# Nanobody design against a cobalamin-binding protein

Target, a cobalamin-binding protein (possibly one domain of it): MHIILTDQTGRRVSIPKKVERIVSLVPSLTELVVDLGLRTKIVGITKFCVHPEDLRQSTVIIGGTKNVRIDKIKSLAPDIIIANKEENTLQIVSQLEKIAPVWVTDIANERDNLITIADFGKIFNRQKEAADLVSRISLEQEKLSRIKTRFSSKKVLYLIWKNPYMAAGSGTYIAAMLRLNGFENYCANEMRYPEIDLDDINKNSSPDLIFLSSEPYPFKENDRRELEMLFPSTNVVLVDGEMFSWYGSRALKAISYFHNQAVELGSIQ

Starting nanobody: QVQLVESGGALVQPGGSLRLSCAASGFDIEDYDVRWYRQAPGKEREWVAGMIIFLGVTSYEDSVKGRFTISRDDARNTVYLQMNSLKPEDTAVYYCNVVDGDDYWGQGTQVTVSS

Co-folded model of the target and the binder:
Amino acid sequence: MHIILTDQTGRRVSIPKKVERIVSLVPSLTELVVDLGLRTKIVGITKFCVHPEDLRQSTVIIGGTKNVRIDKIKSLAPDIIIANKEENTLQIVSQLEKIAPVWVTDIANERDNLITIADFGKIFNRQKEAADLVSRISLEQEKLSRIKTRFSSKKVLYLIWKNPYMAAGSGTYIAAMLRLNGFENYCANEMRYPEIDLDDINKNSSPDLIFLSSEPYPFKENDRRELEMLFPSTNVVLVDGEMFSWYGSRALKAISYFHNQAVELGSIQ
Amino acid sequence: QVQLVESGGALVQPGGSLRLSCAASGFDIEDYDVRWYRQAPGKEREWVAGMIIFLGVTSYEDSVKGRFTISRDDARNTVYLQMNSLKPEDTAVYYCNVVDGDDYWGQGTQVTVSS
């Protein structure tokens, strides 16, 4: 007994009406599945599924995002596998389709995230829980939009990597989160994750803010101080990368984080 | 216990080649971004090369581009640094590094390039 749904990449996926065994390859979507009340149905996760904290202790680890253990996933006999277009290669998805239906998300902004949550409501028969979550996120996004005009002129260089320095460019969820906050993306003309030459930045107009993400590269206070010395007119800030990059249900927590960050930066009285 | 052990450092003549190894235990190397650093006497430790797994690429400091190649053997849980066309300025202690909440460093292996 199956239903046919279309994922965000246009793939028609045959979903069992009663899903009992979930493998999730995407940490933020694993958190979403838990928050929809389906924790006990998750049979496999990646090593990066740090939310909830104790999930990795009670659930089989099937590898990392790029290096999933196909044989291990097969042994878990999943009814569905959850993936993301940016995080999981087409080759991995093709191999996994031989085991179970694969649902591939494509989340580049806040609207795509709401669609994903609604889709999970359909897939997992949690329509009420998904609709409530969508409503709560939408309300908090509206509240944030009432204050974002205070940031509308500031350019942010959002760094995700060191050696070489790399930034979040256009077409990324992080860029959408910057826009949601009313920031301009310093790398708006560069797709995805451009390599950054800091010397070139000094020769052009400097950004107003540099955000140093906590992931994938774990920027620390020493990194902040180094960049502060190189860019004395720029405010260099360590930020919680999960709040800018983890879609799914964490988007709700991210909006509170963005408001508190605005207070800390002195943009709200 | 997470450990990194470098090996393969030696004395070589200019223009020579070496392959350094970074053997990992206590974790699977395939899941981590492994980086090579070096430290010449009296100088600060500097980044040389790294793997960026989430993008599927490797990266190199400008002075070693085209001469050094990072690679890995997941079955042996080992990362390599192939160093070709070695120069006296490549003389340093070479370290591998992994970050998993904390920094993990090996003890280093000495490379000396001298005629």
């Amino acid at each position: 007994m199956h239903i046919i749904l279309t994922d965000q990449t246009g793939r028609r996926v045959s979903i069992p009406k009663k899903v009992e065994r979930i493998v999730s390859l995407v940490p933020s979507l694993t958190e979403l599945v838990v928050d929809l009340g389906l924790r006990t149905k998750i049979v496999g996760i990646t090593k990066f599924c740090v939310h909830p904290e104790d999930l990795r202790q009670s659930t089989v680890i099937i590898g990392g995002t790029k290096n999933v253990r196909i044989d291990k996933i097969k042994s878990l006999a999943p009814d569905i596998i959850i993936a993301n277009k940016e995080e999981n290669t087409l080759q991995i998805v093709s191999q996994l389709e031989k085991i179970a239906p694969v649902w591939v998300t494509d989340i580049a902004n806040e609207r795509d995230n709401l669609i994903t949550i609604a889709d999970f409501g359909k897939i997992f028969n949690r329509q009420k829980e998904a609709a409530d979550l969508v409503s709560r996120i939408s309300l908090e996004q509206e509240k944030l939009s009432r204050i974002k005009t205070r940031f509308s002129s500031k350019k942010v260089l959002y760094l995700i990597w060191k050696n070489p320095y790399m930034a979040a460019g256009s077409g990324t969820y992080i860029a959408a989160m910057l826009r949601l906050n009313g920031f301009e993306n310093y790398c708006a003309n560069e797709m995805r994750y451009p390599e950054i030459d800091l010397d070139d930045i000094n020769k052009n107009s400097s950004p107003d803010l540099i955000f140093l993400s906590s992931e994938p590269y774990p920027f620390k206070e020493n990194d902040r101080r180094e960049l502060e010395m190189l860019f004395p007119s720029t405010n260099v800030v360590l930020v919680d990368g999960e709040m800018f990059s983890w879609y799914g249900s964490r988007a709700l927590k991210a909006i509170s984080y963005f408001h508190n960050q605005a207070v800390e930066l002195g943009s709200i009285q | 216990q997470v450990q990194l052990v470098e090996s393969g450092g030696a004395l070589v003549q200019p223009g020579g080649s070496l392959r350094l190894s970074c053997a990992a235990s206590g974790f699977d190397i395939e899941d981590y971004d492994v980086r090579w650093y070096r430290q010449a006497p009296g100088k600060e430790r500097e980044w040389v090369a790294g793997m960026i797994i989430f993008l599927g690429v490797t990266s190199y400091e400008d002075s070693v581009k085209g001469r050094f190649t990072i690679s890995r053997d997941d079955a042996r849980n080992t990362v390599y640094l192939q160093m070709n066309s070695l120069k006296p300025e490549d003389t340093a202690v070479y370290y591998c590094n992994v970050v998993d909440g904390d920094d993990y460093w090996g003890q280093g292996t000495q490379v000396t390039v001298s005629s």

Residues are numbered sequentially along each chain, not by an antibody scheme. All structures and binding effects here were computed, not measured.

The site lay in the target's loops. The binder's CDR1 met target K47, N67, R69, W161 and Y217. CDR2 covered a largely nonpolar patch of target I160, W161, P164, M166, Y193 and P216, while framework W47 lay against target N163 and P164, and CDR3 reached P218. Each variant was compared with the parent sequence, meaning the best design up to that point. All replacements were in the binder.

## 1. Y32->K, I53->T, S59->I

Y32 in CDR1 grazed target K47; in CDR2, I53 grazed target K66 and S59 rested against target P164. With these replacements, the binder was predicted to grip far worse. No reliable pose emerged. A lysine near K47 may have been repelled, but the replacements cannot be judged separately.

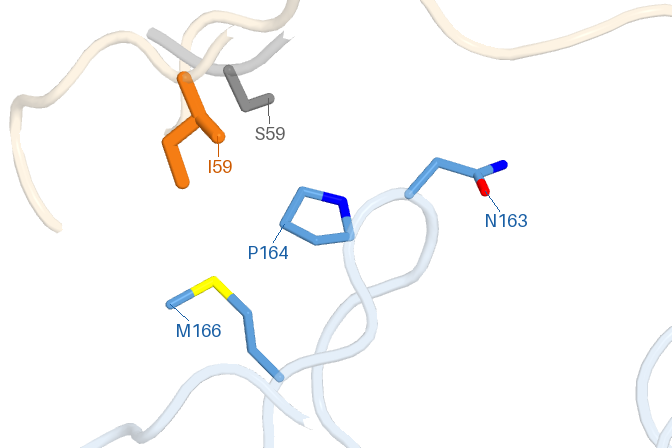
S59->I near target N163, P164 and M166, with the old side chain gray, the new one orange and target residues blue. Here and below, any dashes link polar atoms that lie close in one sampled model; the text follows the consensus of the predictions, so the two can differ.

## 2. G101->Y

G101 in CDR3 had no stable target contact. Grafting in tyrosine improved the predicted grip, and it was carried forward. Y101 made no stable contact either, but binder V99 now reached target W161. Replacing a flexible glycine may have steadied the loop.

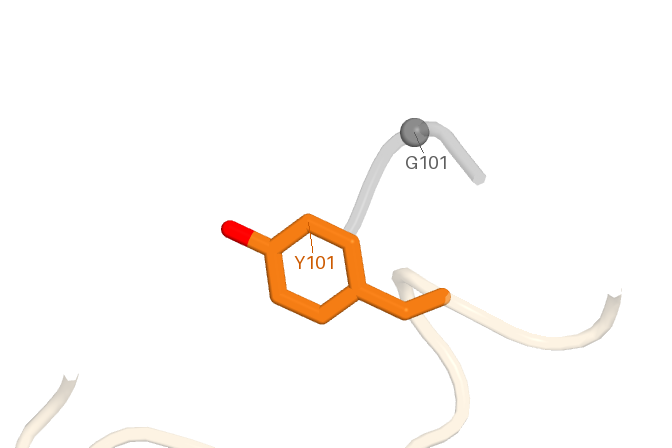
G101->Y, with the old binder laid onto the new pose and no target residue near enough to draw.

## 3. R35->L, I52->L, G56->L

R35 in CDR1 brushed target K162, N163 and Y217; in CDR2, I52 leaned on target W161 and G56 had no stable partner. The leucines appeared to impair predicted binding severely. The complex could not be modelled with confidence. Losing arginine's polar reach or glycine's backbone freedom could have contributed.

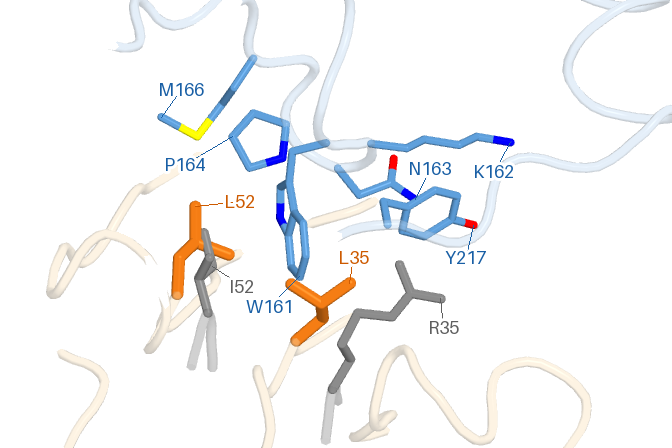
I52->L and R35->L near target W161, K162, N163 and Y217.

## 4. E30->S, D33->L, I53->L

E30 in CDR1 lacked a steady contact in this parent, D33 lay against target W161, and I53 skimmed target K66. Introduced together, the replacements greatly compromised predicted affinity. The binder's placement was uncertain, leaving no contacts to explain the loss.

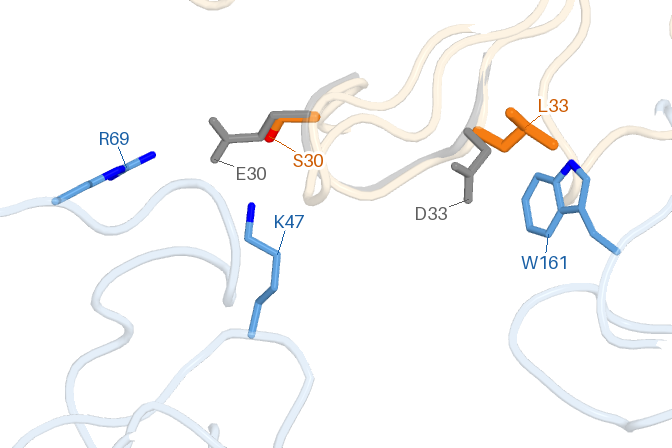
D33->L and E30->S laid onto the parent's pose, near target K47, R69 and W161.

## 5. I52->N, F54->E

I52 touched target W161, and F54 in CDR2 nestled among target I160, W161 and P216. With this pair, the modelled grip was far worse. No dependable pose was found. Polar side chains probably paid to shed water against this nonpolar patch and gained little in return.

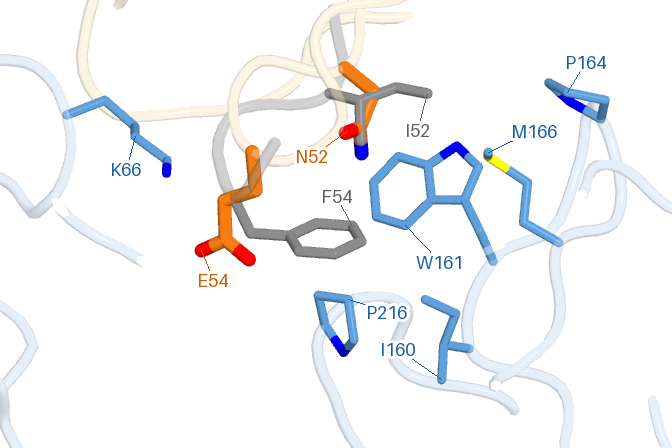
F54->E and I52->N near target I160, W161 and P216.

## 6. D31->E, R35->F, G56->D

D31 in CDR1 formed a salt bridge with target K47, R35 lightly met target K162, N163 and Y217, and G56 had no lasting contact. Grafting in these replacements greatly loosened the predicted grip. The pose was unresolved. Glutamate preserved the charge, so the more drastic changes at 35 and 56 were plausible, though unproven, causes.

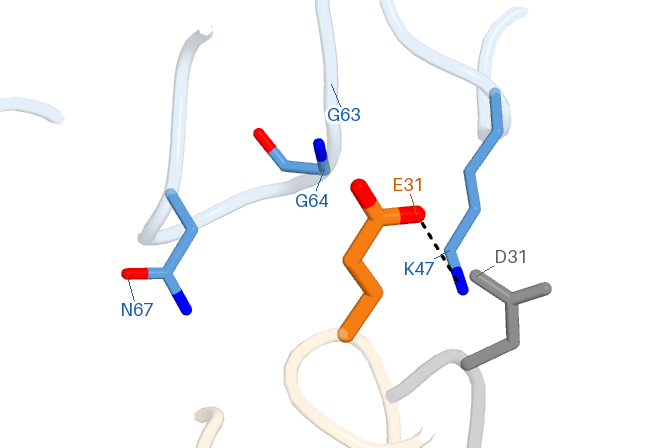
D31->E near target K47, G63, G64 and N67.

## 7. D33->S, I53->K, F54->L

D33 adjoined target W161, I53 grazed target K66, and F54 contacted target I160, W161 and P216. The combination appeared to impair computed binding severely. Again no pose was trustworthy. K53 may have been repelled by K66, and leucine may have covered less of the patch than an aromatic ring.

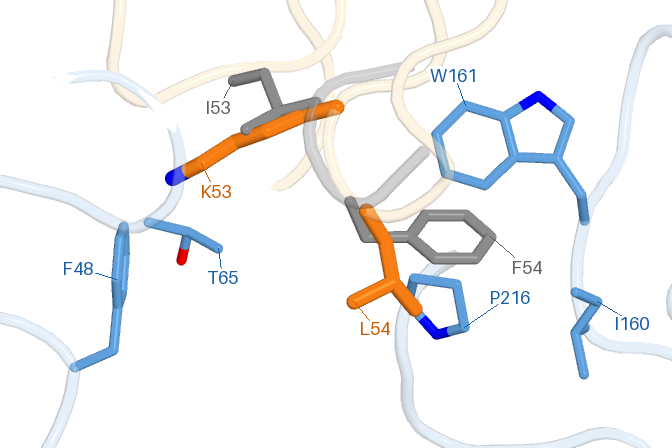
F54->L and I53->K near target F48, T65, I160, W161 and P216.

## 8. D33->S, D100->T, D103->E

D33 sat against target W161, while D100 and D103 in CDR3 had no stable contacts. Introduced together, the replacements improved predicted affinity and were all carried forward.

S33 kept the W161 contact, T100 brushed target P218, and E103 lay against target Y217 and hydrogen-bonded to it. Binder D28 gained a salt bridge to target K47, and D31 gained contact with target F48 and a backbone hydrogen bond to T65. Removing charge beside nonpolar residues may have helped, though no replacement was isolated. D33->S alone was thus unlikely to explain variant 7.

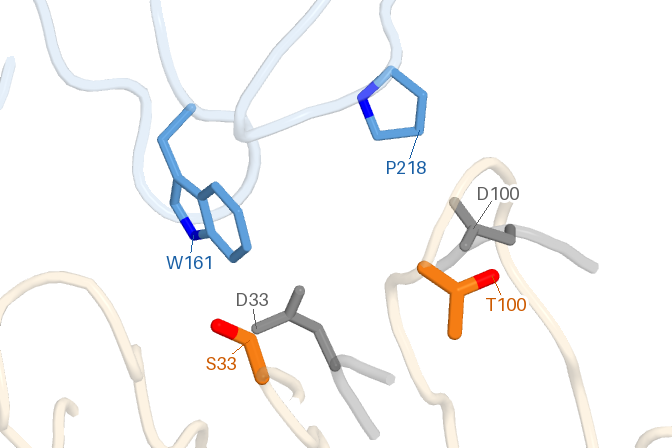
D33->S and D100->T near target W161 and P218.

## 9. V57->S, Y101->K

V57 in CDR2 had no steady partner, and Y101 by now skimmed target P218 and K220. With this pair, the binder was predicted to grip better, and it became the parent sequence. S57 remained free of stable contacts and K101 skimmed the same residues. Binder S59 regained target P164, while D28 lost its salt bridge. These contacts did not clearly explain the gain, but position 101 evidently needed no aromatic ring.

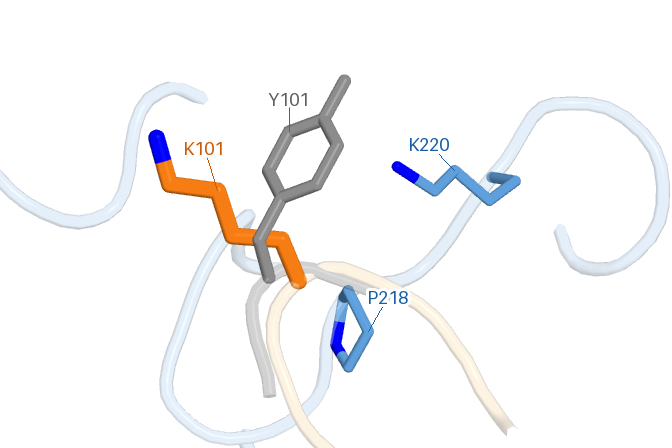
Y101->K near target P218 and K220.

## 10. D28->E, I29->V, E103->D

D28 and I29 in CDR1 lacked stable contacts, while E103 touched and hydrogen-bonded to target Y217. Grafting in the replacements improved the modelled grip, and all were kept. E28 formed a salt bridge with target K47, perhaps through its longer reach. V29 and the restored D103 had no steady partners, so the Y217 bond seemed dispensable. Binder R35 also lost contact with target W161, and I53 with target K66.

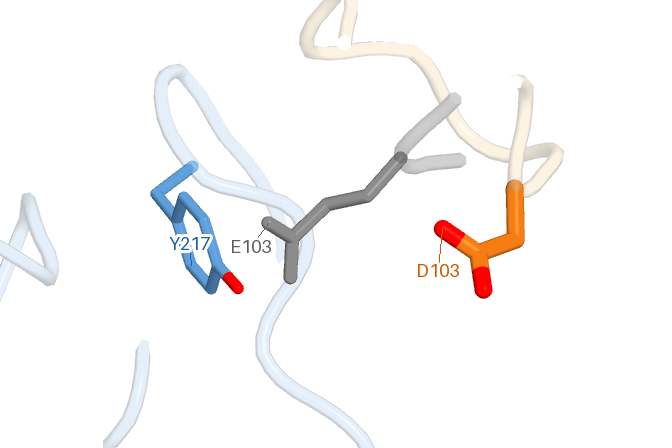
E103->D near target Y217.

## 11. R35->T, I52->W

R35 hydrogen-bonded to the backbone of target K162, and I52 rested on target W161. The pair appeared to impair predicted binding greatly.

T35 had no stable contact, whereas W52 spread across target I160, W161 and M166. New contacts included a salt bridge from binder D103 to target K220, but binder D31, Y37 and W47 lost their links to target F48, N163 and P164, respectively. The bulky ring, the missing arginine or both may have unseated the interface.

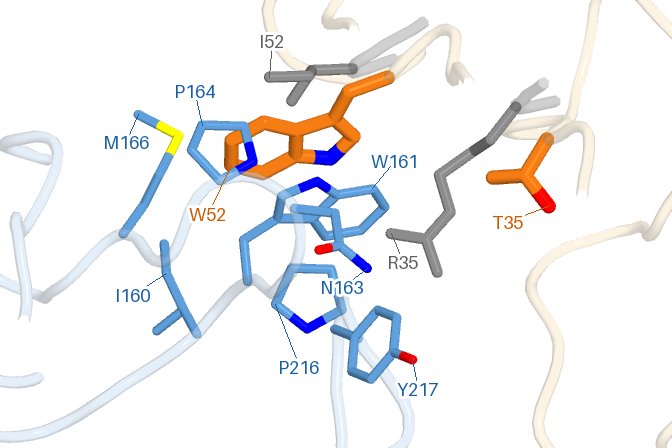
I52->W and R35->T near target I160, W161, N163 and M166.

## 12. D31->L, Y32->R, F54->I

D31 was salt-bridged to target K47, and both it and Y32 touched target F48. F54 contacted target I160, W161, Y193 and P216. Introduced together, the replacements compromised predicted affinity. L31 touched target K47 and G63 without a salt bridge, R32 put positive charge near K47, and I54 retained only P216. Poorer charge pairing and reduced nonpolar cover probably both mattered.

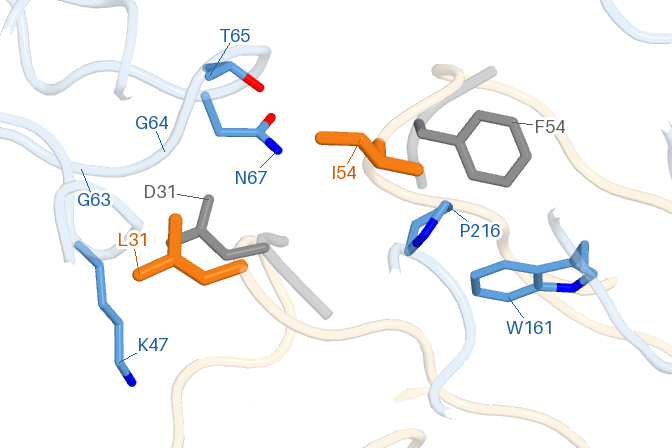
D31->L and F54->I near target K47, G63, W161 and P216.

## 13. R35->N

R35 donated a hydrogen bond to the backbone of target K162. With asparagine there, the binder was predicted to grip worse. N35 made no stable contact, and binder D31 and S59 lost target F48 and P164, respectively. This lone replacement suggested that polarity was not enough without arginine's length, consistent with the losses in variants carrying L35, F35 or T35.

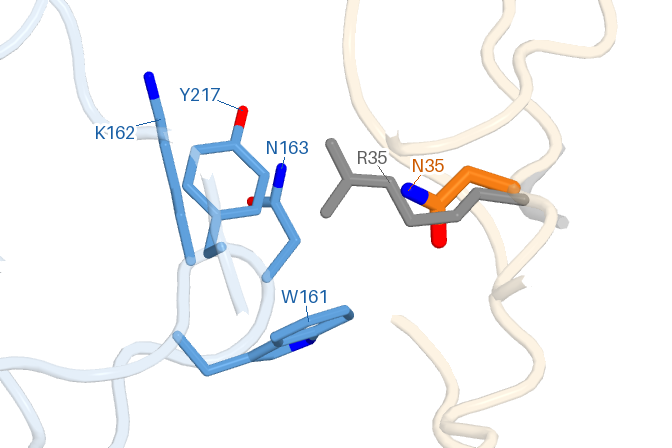
R35->N near target W161, K162, N163 and Y217.

## 14. E30->N, Y32->D, V99->I

E30 touched target N67 and made a backbone hydrogen bond with it, Y32 leaned on target F48, and V99 in CDR3 met target W161, Y217 and P218. Grafting in these replacements loosened the predicted grip.

N30 preserved the N67 contacts, but I99 lost W161. D32 traded F48 for a salt bridge to target K47, while binder E28 lost its own, suggesting that the acids competed. Binder D31 also lost F48, and K101 lost a backbone hydrogen bond to target K220.

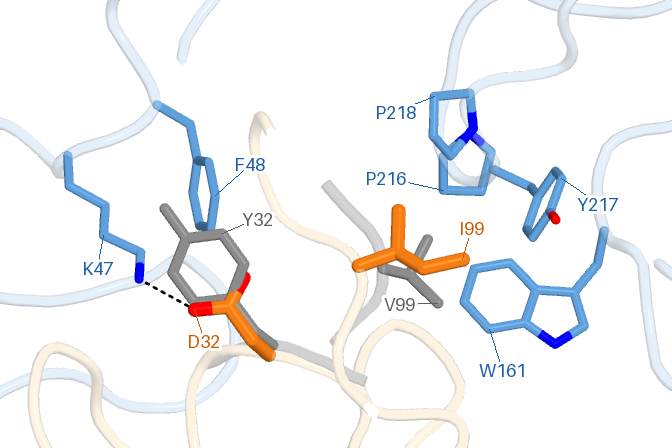
V99->I and Y32->D near target K47, F48, W161, Y217 and P218.

## 15. Y32->F, F54->L, V99->Y

Y32 adjoined target F48, F54 filled the patch around target W161, and V99 contacted target W161, Y217 and P218. The set appeared to impair modelled binding severely. No credible pose resulted. A smaller side chain at 54 or a larger one at 99 may have spoiled the fit.

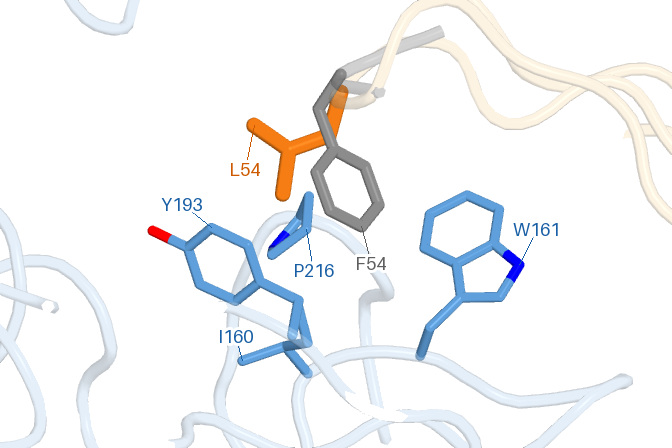
F54->L near target I160, W161, Y193 and P216.

## 16. E30->Y, L55->F, V99->Y

E30 engaged target N67, L55 in CDR2 touched target M166, and V99 sat among target W161, Y217 and P218. Introduced together, these aromatics greatly compromised predicted affinity.

The pose shifted. Y30 touched N67 without the hydrogen bond, F55 added target Y193, and Y99 met target P218 and K220 but left W161 and Y217. Binder E28, Y32 and R35 lost their links to target K47, F48 and K162, respectively. Tyrosine may have been too large for valine's niche.

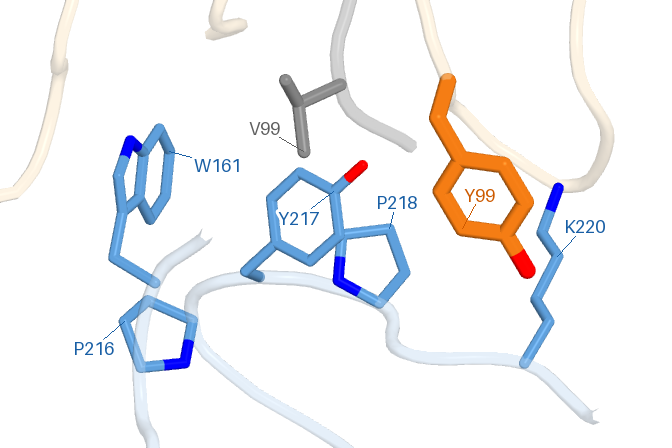
V99->Y near target W161, Y217, P218 and K220.

## The best design and what the target wants

Variant 10 was the best overall, with a confidently modelled interface and far better predicted binding than the start. It carried D28->E, I29->V, D33->S, V57->S, D100->T and G101->K.

Final nanobody: QVQLVESGGALVQPGGSLRLSCAASGFEVEDYSVRWYRQAPGKEREWVAGMIIFLGSTSYEDSVKGRFTISRDDARNTVYLQMNSLKPEDTAVYYCNVVTKDDYWGQGTQVTVSS

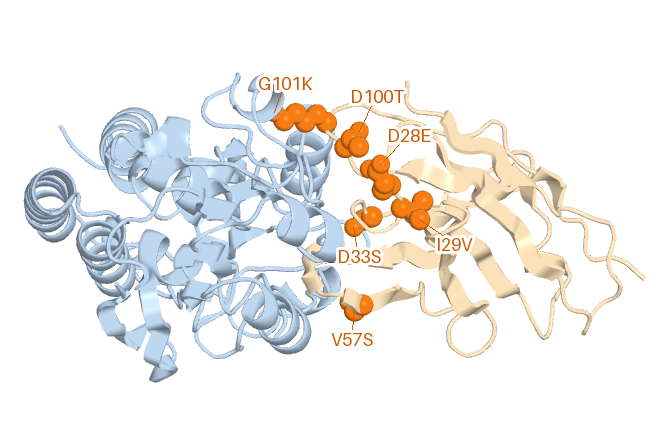
The final complex, with the target pale blue, the binder pale orange and side chains that differ from the start as orange spheres.

The predictions favored a close-fitting cover around target W161: aromatic F54, aliphatic I52 and V99, and small S33, with L55 against target M166. At the polar edge they favored a long hydrogen-bond donor, R35, reaching the target K162 backbone, alongside framework Y37 and W47 at target N163 and P164. In CDR1 they favored acidic E28 and D31 paired with target K47, aromatic Y32 against target F48, and E30 at target N67. Tyrosine and lysine both served at binder position 101.

The predictions disfavored shortening R35, the clearest isolated loss. Evidence from combined replacements also argued against positive charge near target K47, polar residues at binder positions 52 and 54, removing the ring at 54, and extra bulk at 52 or 99.